# Changing a minibinder against a Campylobacter ferritin-like domain-containing protein

Target sequence: LCEFNHDHQAIIRKNSQVNILHPTRIRRPKQANSPIALAKILHSVAHIEYSAINLALDASYRFKNLPFKFYQDWLEVADEEIKHFLLLENVLNELGFKYGDFDAHDNLEQALFLTKDNLAHRMGIVHRGLEAKGLDANPFVLKKLNSTNHPIKTLFNEIFKIILDDEIKHVSKGDIWWNYAKEKNE

Starting binder: MKEELKKLSRIAKAFLKHSKDEPNYEAKNLKISENGLEYEVDKGPYIVRYKLDEDGEMIEKKIKRK

Predicted starting complex, target first:
Amino acid sequence: LCEFNHDHQAIIRKNSQVNILHPTRIRRPKQANSPIALAKILHSVAHIEYSAINLALDASYRFKNLPFKFYQDWLEVADEEIKHFLLLENVLNELGFKYGDFDAHDNLEQALFLTKDNLAHRMGIVHRGLEAKGLDANPFVLKKLNSTNHPIKTLFNEIFKIILDDEIKHVSKGDIWWNYAKEKNE
Amino acid sequence: MKEELKKLSRIAKAFLKHSKDEPNYEAKNLKISENGLEYEVDKGPYIVRYKLDEDGEMIEKKIKRK
């Protein structure tokens, strides 16, 4: 998580628990037909949720002088993403793995950097575009996960229902503040 | 890392609770970490600075004239 000792620094902490590779070097399983394949898929989702914590915190820190509702919305998003990450971390631990056991990409963090100076770009590109895609692949990710016969299946299906319900609200908040930024010509 | 996230969650929830009935003021200089949260509200002729500690408890409410 981010260090908060400088007014102009990003609040996104470099993720030292995960080795970052270019997305083309990340091999994703096509099916969850082994415990390690199952764990790799779940880990990739956990990493997206971790990145989403930092994106929401950065939005609440970086963009100044906005209505209180903006900060309430993005701190609520951050809290919900923390919930999602911790739930997925528990599933990984139940499988005998931990967050950081697999490589990941930093596409969400790169999008944060590219949109740091413009609220409309941040809301449009990150929160409407990339964040929605993170779990809009949800039916396909769940289809892969549900190919397993592992007893943890019931648990991760319950978790993904929670994530989906929350992510719909997160995308909606992105739309609201994107429209706000456009109306203010920002 | 798990403990840092839990502190951030607690602090975020405290902010939501403290701010739920705020008028349509703008927040300034909001900063959050596992050590707490601070922010300022521009009330027109003065600025109010709030600070929450790592437990989400309000530990500062300071009024500054502009």

All structures and effects on binding described here are computed predictions, not measurements.

## Design 1: leucine 5 to tyrosine, lysine 13 to glycine

Q: In the binder's first helix, Leu5 rests against target Ile82 and Phe85, and Lys13 forms a salt bridge with target Asp79. Assume they become tyrosine and glycine. Is binding predicted to drop?

A: Yes, it is predicted to drop sharply, and the binder has no reliable placement. Tyrosine may crowd the hydrophobic patch, while glycine gives up the charge and tends to destabilize helices. Either could be responsible.

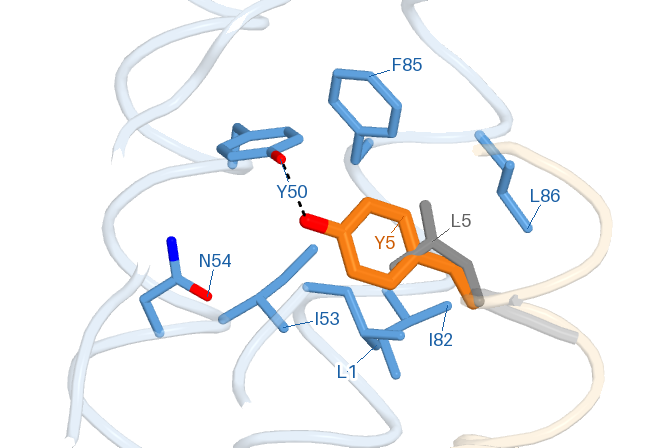
Leucine 5 to tyrosine near target Ile82 and Phe85, with the old side chain gray, the new one orange and target residues blue. Here and below, any dashes link polar atoms that lie close in one sampled model; a bond that most other predictions lack is treated as absent in the text.

## Design 2: glutamate 4 to histidine, glutamate 34 to arginine

Q: Neither the binder's helical Glu4 nor its loop residue Glu34 keeps a steady hold on the target. With histidine and arginine there, is the prediction better, worse or a tie?

A: A tie. His4 also stays free, and Arg34 reaches target Gln9, apparently too peripheral a contact to matter.

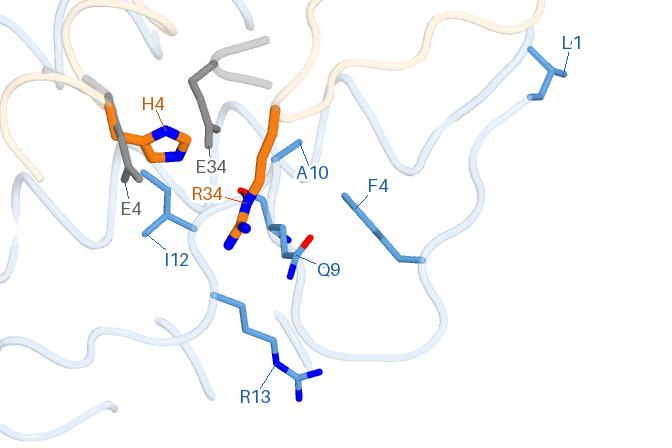
Glutamate 4 to histidine and glutamate 34 to arginine, with target Leu1, Gln9 and Arg13.

## Design 3: lysine 20 to glutamate

Q: Binder Lys20, in the loop after the first helix, only grazes target Gln72. Compared with the parent sequence, the best so far, does glutamate improve predicted binding?

A: No, predicted binding is on a par. Glu20 is just as loosely engaged, which may explain why reversing the charge matters little.

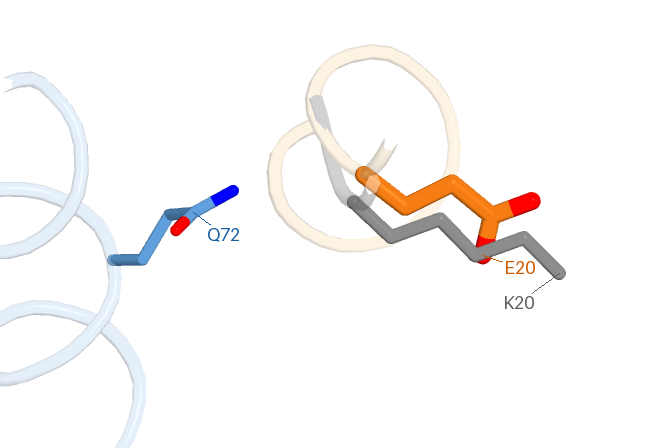
Lysine 20 to glutamate beside target Gln72.

## Design 4: leucine 16 to lysine, tyrosine 25 to alanine

Q: The binder's helical Leu16 lies against target Gln72 and Glu76. Its loop residue Tyr25 touches target Phe68, and their backbones share a hydrogen bond. Would lysine at 16 and alanine at 25 make predicted binding worse or better?

A: Neither. Lys16 forms a salt bridge with target Glu76, perhaps offsetting the lost packing, and binder Ala12 meets target Leu75. Ala25 keeps both the contact and the backbone bond, so the tyrosine ring seems dispensable.

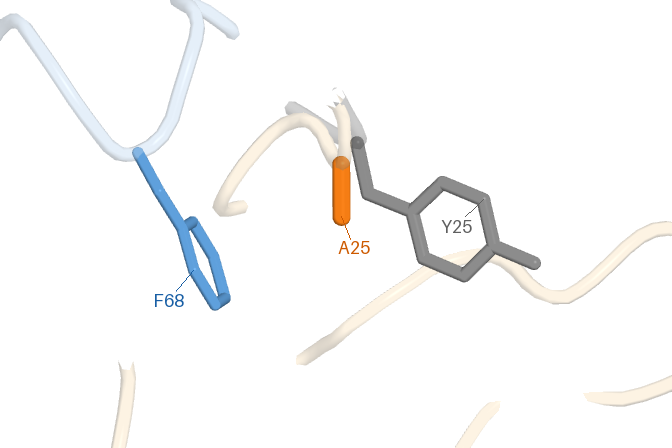
Tyrosine 25 to alanine beside target Phe68.

## Design 5: alanine 12 to isoleucine

Q: Ala12, in the binder's first helix, scarcely reaches target Leu75 and Asp79. Assume isoleucine replaces it. Is binding predicted to drop?

A: No, it is predicted to rise. Ile12 settles against both residues, although binder Phe15 loses touch with target Tyr71. The larger hydrophobic side chain probably fills space that alanine leaves open. This design becomes the parent sequence.

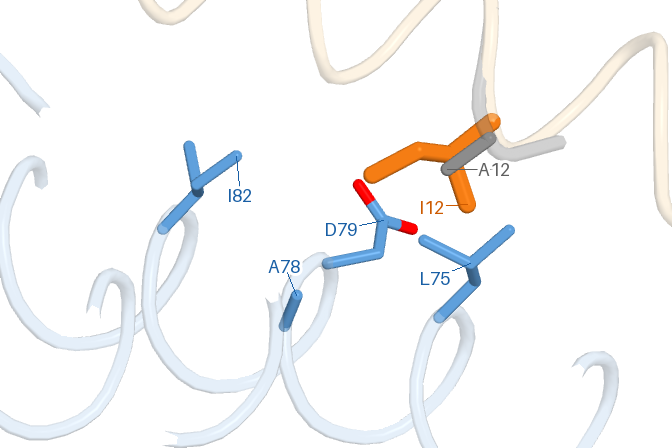
Alanine 12 to isoleucine near target Leu75, Ala78, Asp79 and Ile82.

## Design 6: leucine 5 to alanine, glutamate 26 to aspartate

Q: Binder Leu5 now contacts target Ile53, Ile82 and Phe85, while Glu26, in the binder's first strand, skims target Asn65 through Phe68. Which tag fits the prediction for alanine at 5 and aspartate at 26: better, worse or tie?

A: Tie. Ala5 touches target Leu86 instead, and Asp26 meets target Leu66. Binder Lys2 gains a hydrogen bond to target Asn93, and binder Glu4 and Leu8 reach target Leu1. These contacts may compensate for the missing leucine.

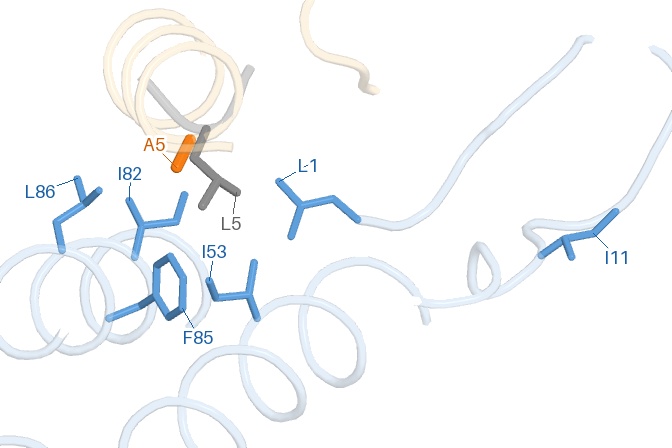
Leucine 5 to alanine near target Ile53, Ile82, Phe85 and Leu86.

## Design 7: glutamate 22 to leucine, lysine 31 to aspartate

Q: The binder's loop residue Glu22 leans on target Phe68, and its strand residue Lys31 brushes target Glu3. Do leucine at 22 and aspartate at 31 improve predicted binding over the parent sequence?

A: Yes, predicted binding improves. Leu22 keeps the Phe68 contact, Asp31 lightly touches target Gln9 and Tyr61, and binder Lys28 gains a backbone hydrogen bond with target Asn65. Leucine plausibly suits an aromatic ring better than a charged group does, but neither change is tested alone. Both carry forward.

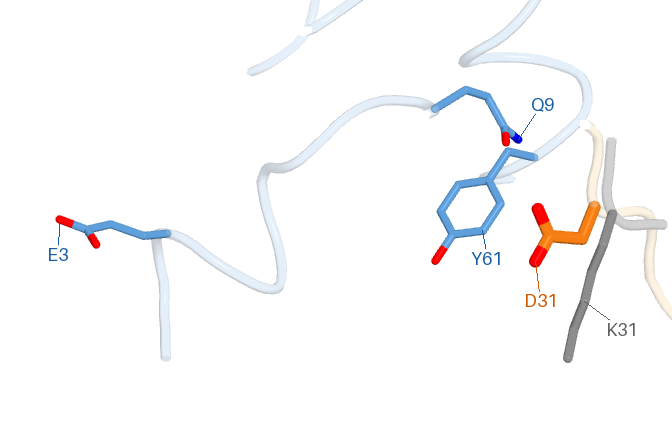
Lysine 31 to aspartate with target Glu3, Gln9 and Tyr61.

## Design 8: serine 19 to isoleucine, tyrosine 25 to asparagine

Q: The binder's helical Ser19 touches target Phe68 and hydrogen bonds to target Gln72, while binder Tyr25 bonds to the Phe68 backbone. Would isoleucine at 19 and asparagine at 25 make predicted binding worse or better?

A: Much worse. Ile19 touches Gln72 without hydrogen bonding, Asn25 comes away from the target, and binder Phe15 loses Phe68 and Gln72. Alanine is tolerated at 25 in design 4, so the missing ring is an unlikely cause. Isoleucine's bulk or asparagine's backbone preferences may disturb the fit.

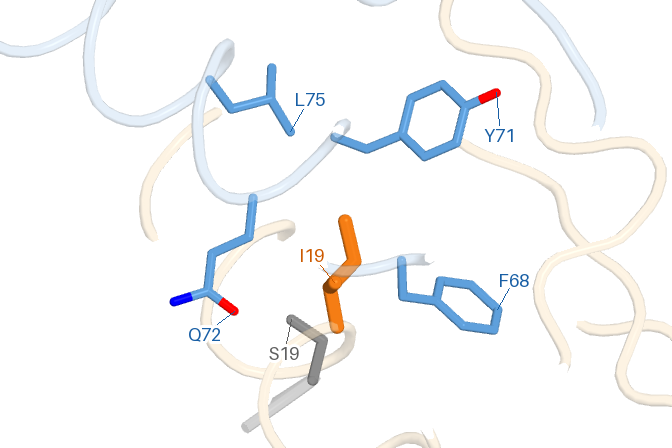
Serine 19 to isoleucine near target Phe68, Tyr71, Gln72 and Leu75.

## Design 9: phenylalanine 15 to isoleucine, leucine 16 to glycine

Q: In the binder's first helix, Phe15 nestles against target Phe68, Gln72 and Leu75, and Leu16 against target Gln72 and Glu76. Assume they become isoleucine and glycine. Is binding predicted to drop?

A: Yes, a large drop is predicted. Ile15 keeps Phe68 and Leu75 but loses Gln72, Gly16 makes no lasting contact, and binder Lys28 loses its backbone bond. Less buried surface and a floppier helix could both contribute.

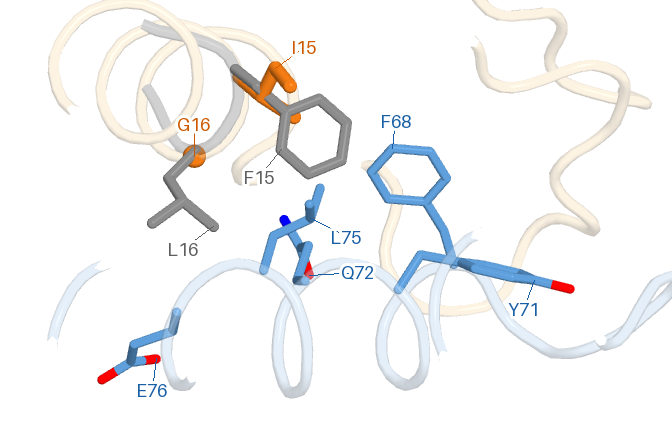
Phenylalanine 15 to isoleucine and leucine 16 to glycine, with target Phe68, Gln72, Leu75 and Glu76.

## Design 10: phenylalanine 15 to valine, lysine 28 to serine

Q: Binder Phe15 spans target Phe68, Gln72 and Leu75, and the binder's strand residue Lys28 pairs its backbone with target Asn65. With valine at 15 and serine at 28, is the prediction better, worse or a tie?

A: Worse, by a wide margin. Val15 hardly reaches Leu75, Ser28 loses the backbone bond, and binder Leu30 leaves Leu75. Both designs that shrink Phe15 fare badly, suggesting its ring matters, though each includes another change.

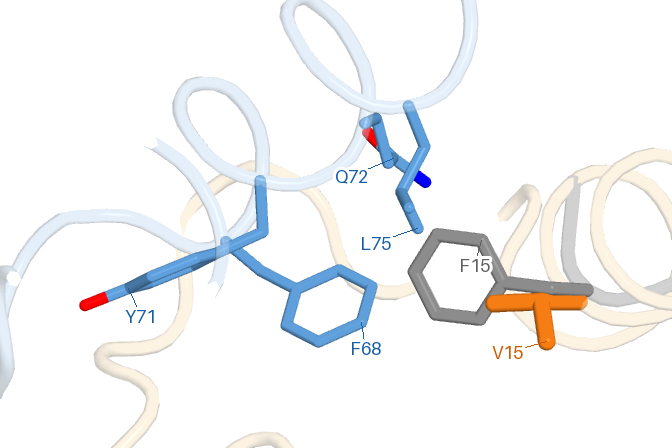
Phenylalanine 15 to valine near target Phe68, Tyr71, Gln72 and Leu75.

## Design 11: lysine 28 to methionine, asparagine 29 to glutamate

Q: Beside binder Lys28 and its backbone bond to target Asn65, binder Asn29 grazes target Lys64. Do methionine at 28 and glutamate at 29 improve predicted binding over the parent sequence?

A: No, predicted binding declines. Glu29 lies against Lys64 without forming a salt bridge, Met28 loses the backbone bond, and binder Pro23 stops resting on target Lys69. The strand may sit less well, through either change.

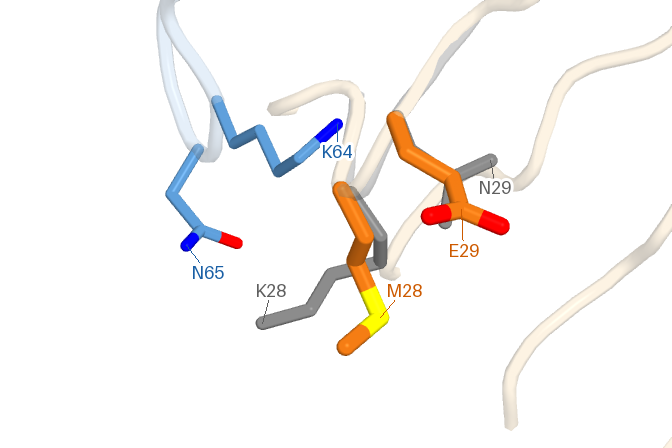
Lysine 28 to methionine and asparagine 29 to glutamate beside target Lys64 and Asn65.

## Design 12: valine 41 to alanine

Q: Val41, in the binder's second strand, contacts target Phe68. Would alanine make predicted binding worse or better?

A: Neither. Ala41 still reaches Phe68. Binder Phe15 regains target Tyr71 and binder Pro23 bonds to the Phe68 backbone, while binder Ser19 loses Phe68. The Lys28 backbone bond also disappears, so its loss alone may not explain the earlier declines.

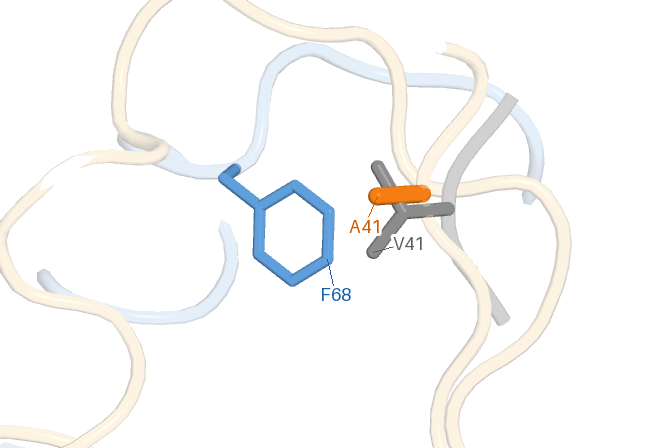
Valine 41 to alanine beside target Phe68.

## Design 13: glutamate 26 to threonine, asparagine 29 to serine

Q: In the binder's first strand, Glu26 now rests on target Asn65 and Leu66, and Asn29 skims target Lys64. Assume they become threonine and serine. Is binding predicted to drop?

A: No, it is predicted to rise. Thr26 keeps only Asn65, and Ser29 remains marginal, so the contacts do not explain the gain. Threonine favors strands and might steady this one, but the credit cannot be divided. Both changes join the parent sequence.

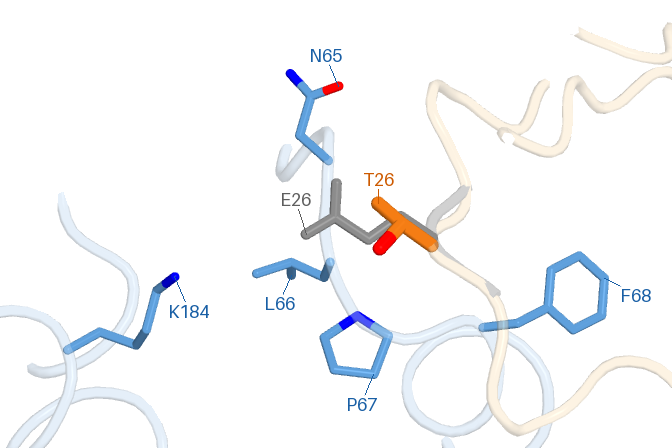
Glutamate 26 to threonine near target Asn65, Leu66, Pro67 and Phe68.

## Design 14: proline 23 to tyrosine, alanine 27 to leucine

Q: The binder's loop residue Pro23 touches target Lys69 and bonds to its backbone. Binder Ala27 pairs with the backbone of target Asn65 and Leu66 and contacts target Phe68 and Tyr71. Is the prediction for tyrosine at 23 and leucine at 27 better, worse or a tie?

A: A tie. Leu27 preserves alanine's contacts, while Tyr23 leaves Lys69 and only brushes Phe68. Binder Phe15 loses target Gln72, and Ser19 loses its hydrogen bonds there. The intact strand pairing may be enough to hold the fit.

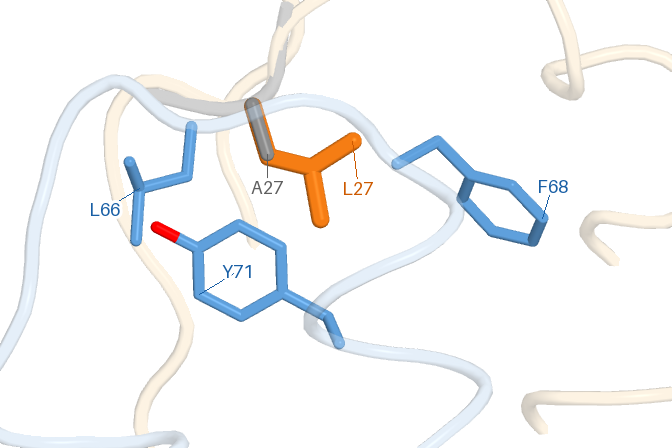
Alanine 27 to leucine with target Leu66, Phe68 and Tyr71.

## Design 15: glutamate 34 to aspartate, glycine 44 to serine

Q: In the binder's loops, Glu34 now grazes target Ile11, and Gly44 has no stable contact. Do aspartate at 34 and serine at 44 improve predicted binding over the parent sequence?

A: No, predicted binding is on a par. Asp34 forms a salt bridge with target Arg13, and Ser44 stays free. Binder Leu8 gains target Ile82 as binder Ile32 loses target Leu75. A salt bridge at the rim probably adds little.

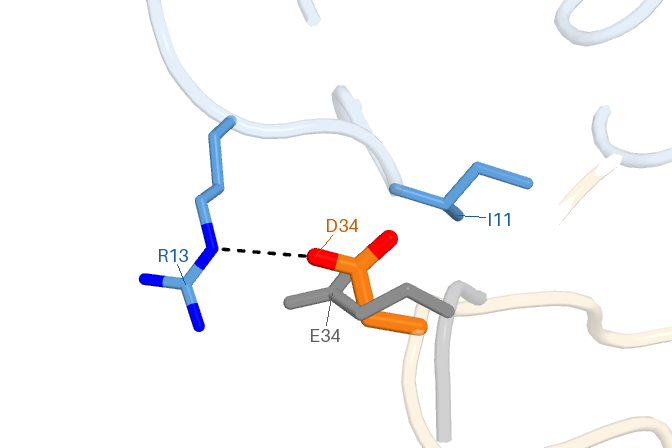
Glutamate 34 to aspartate near target Ile11 and Arg13.

## What the predictions favor

Design 13 is the best overall, carrying Ile12, Leu22, Thr26, Ser29 and Asp31. It is predicted to bind far better than the starting binder, with a confidently modelled interface.

Final binder: MKEELKKLSRIIKAFLKHSKDLPNYTAKSLDISENGLEYEVDKGPYIVRYKLDEDGEMIEKKIKRK

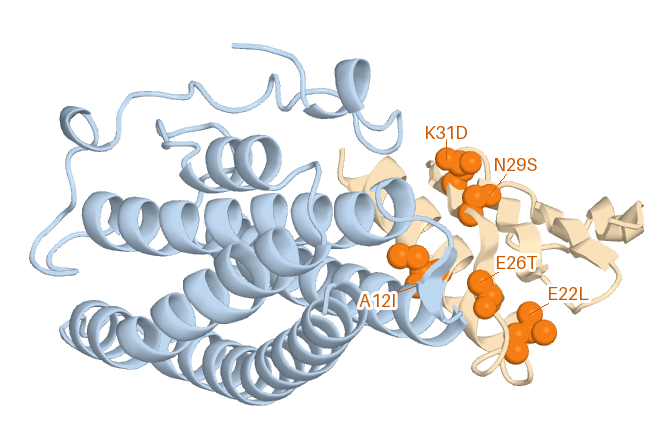
The final complex, with the target pale blue, the binder pale orange and side chains that differ from the start as orange spheres.

The predictions favor hydrophobic cover over target Phe68, Tyr71 and Leu75. On the binder, that means an aromatic ring at 15 and a larger aliphatic side chain at 12, the only gain traced to a single change. Leu22, Leu30, Ile32, Tyr39 and Val41 complete the cover, although alanine serves at 41.

Polar contacts frame this patch. Binder residues 25, 27 and 28 bond to the target backbone from Asn65 to Phe68, and the favored strand has threonine at 26, lysine at 28 and serine at 29. Small, polar Ser19 meets target Gln72, binder Lys13 pairs with target Asp79, and position 16 accepts leucine or lysine beside target Glu76.

The changes to avoid, all seen only in pairs, are shrinking Phe15, replacing Lys28, putting glycine at 13 or 16, and adding bulk at 5 or 19. Changing charges at binder positions 4, 20 and 34 brings no predicted benefit.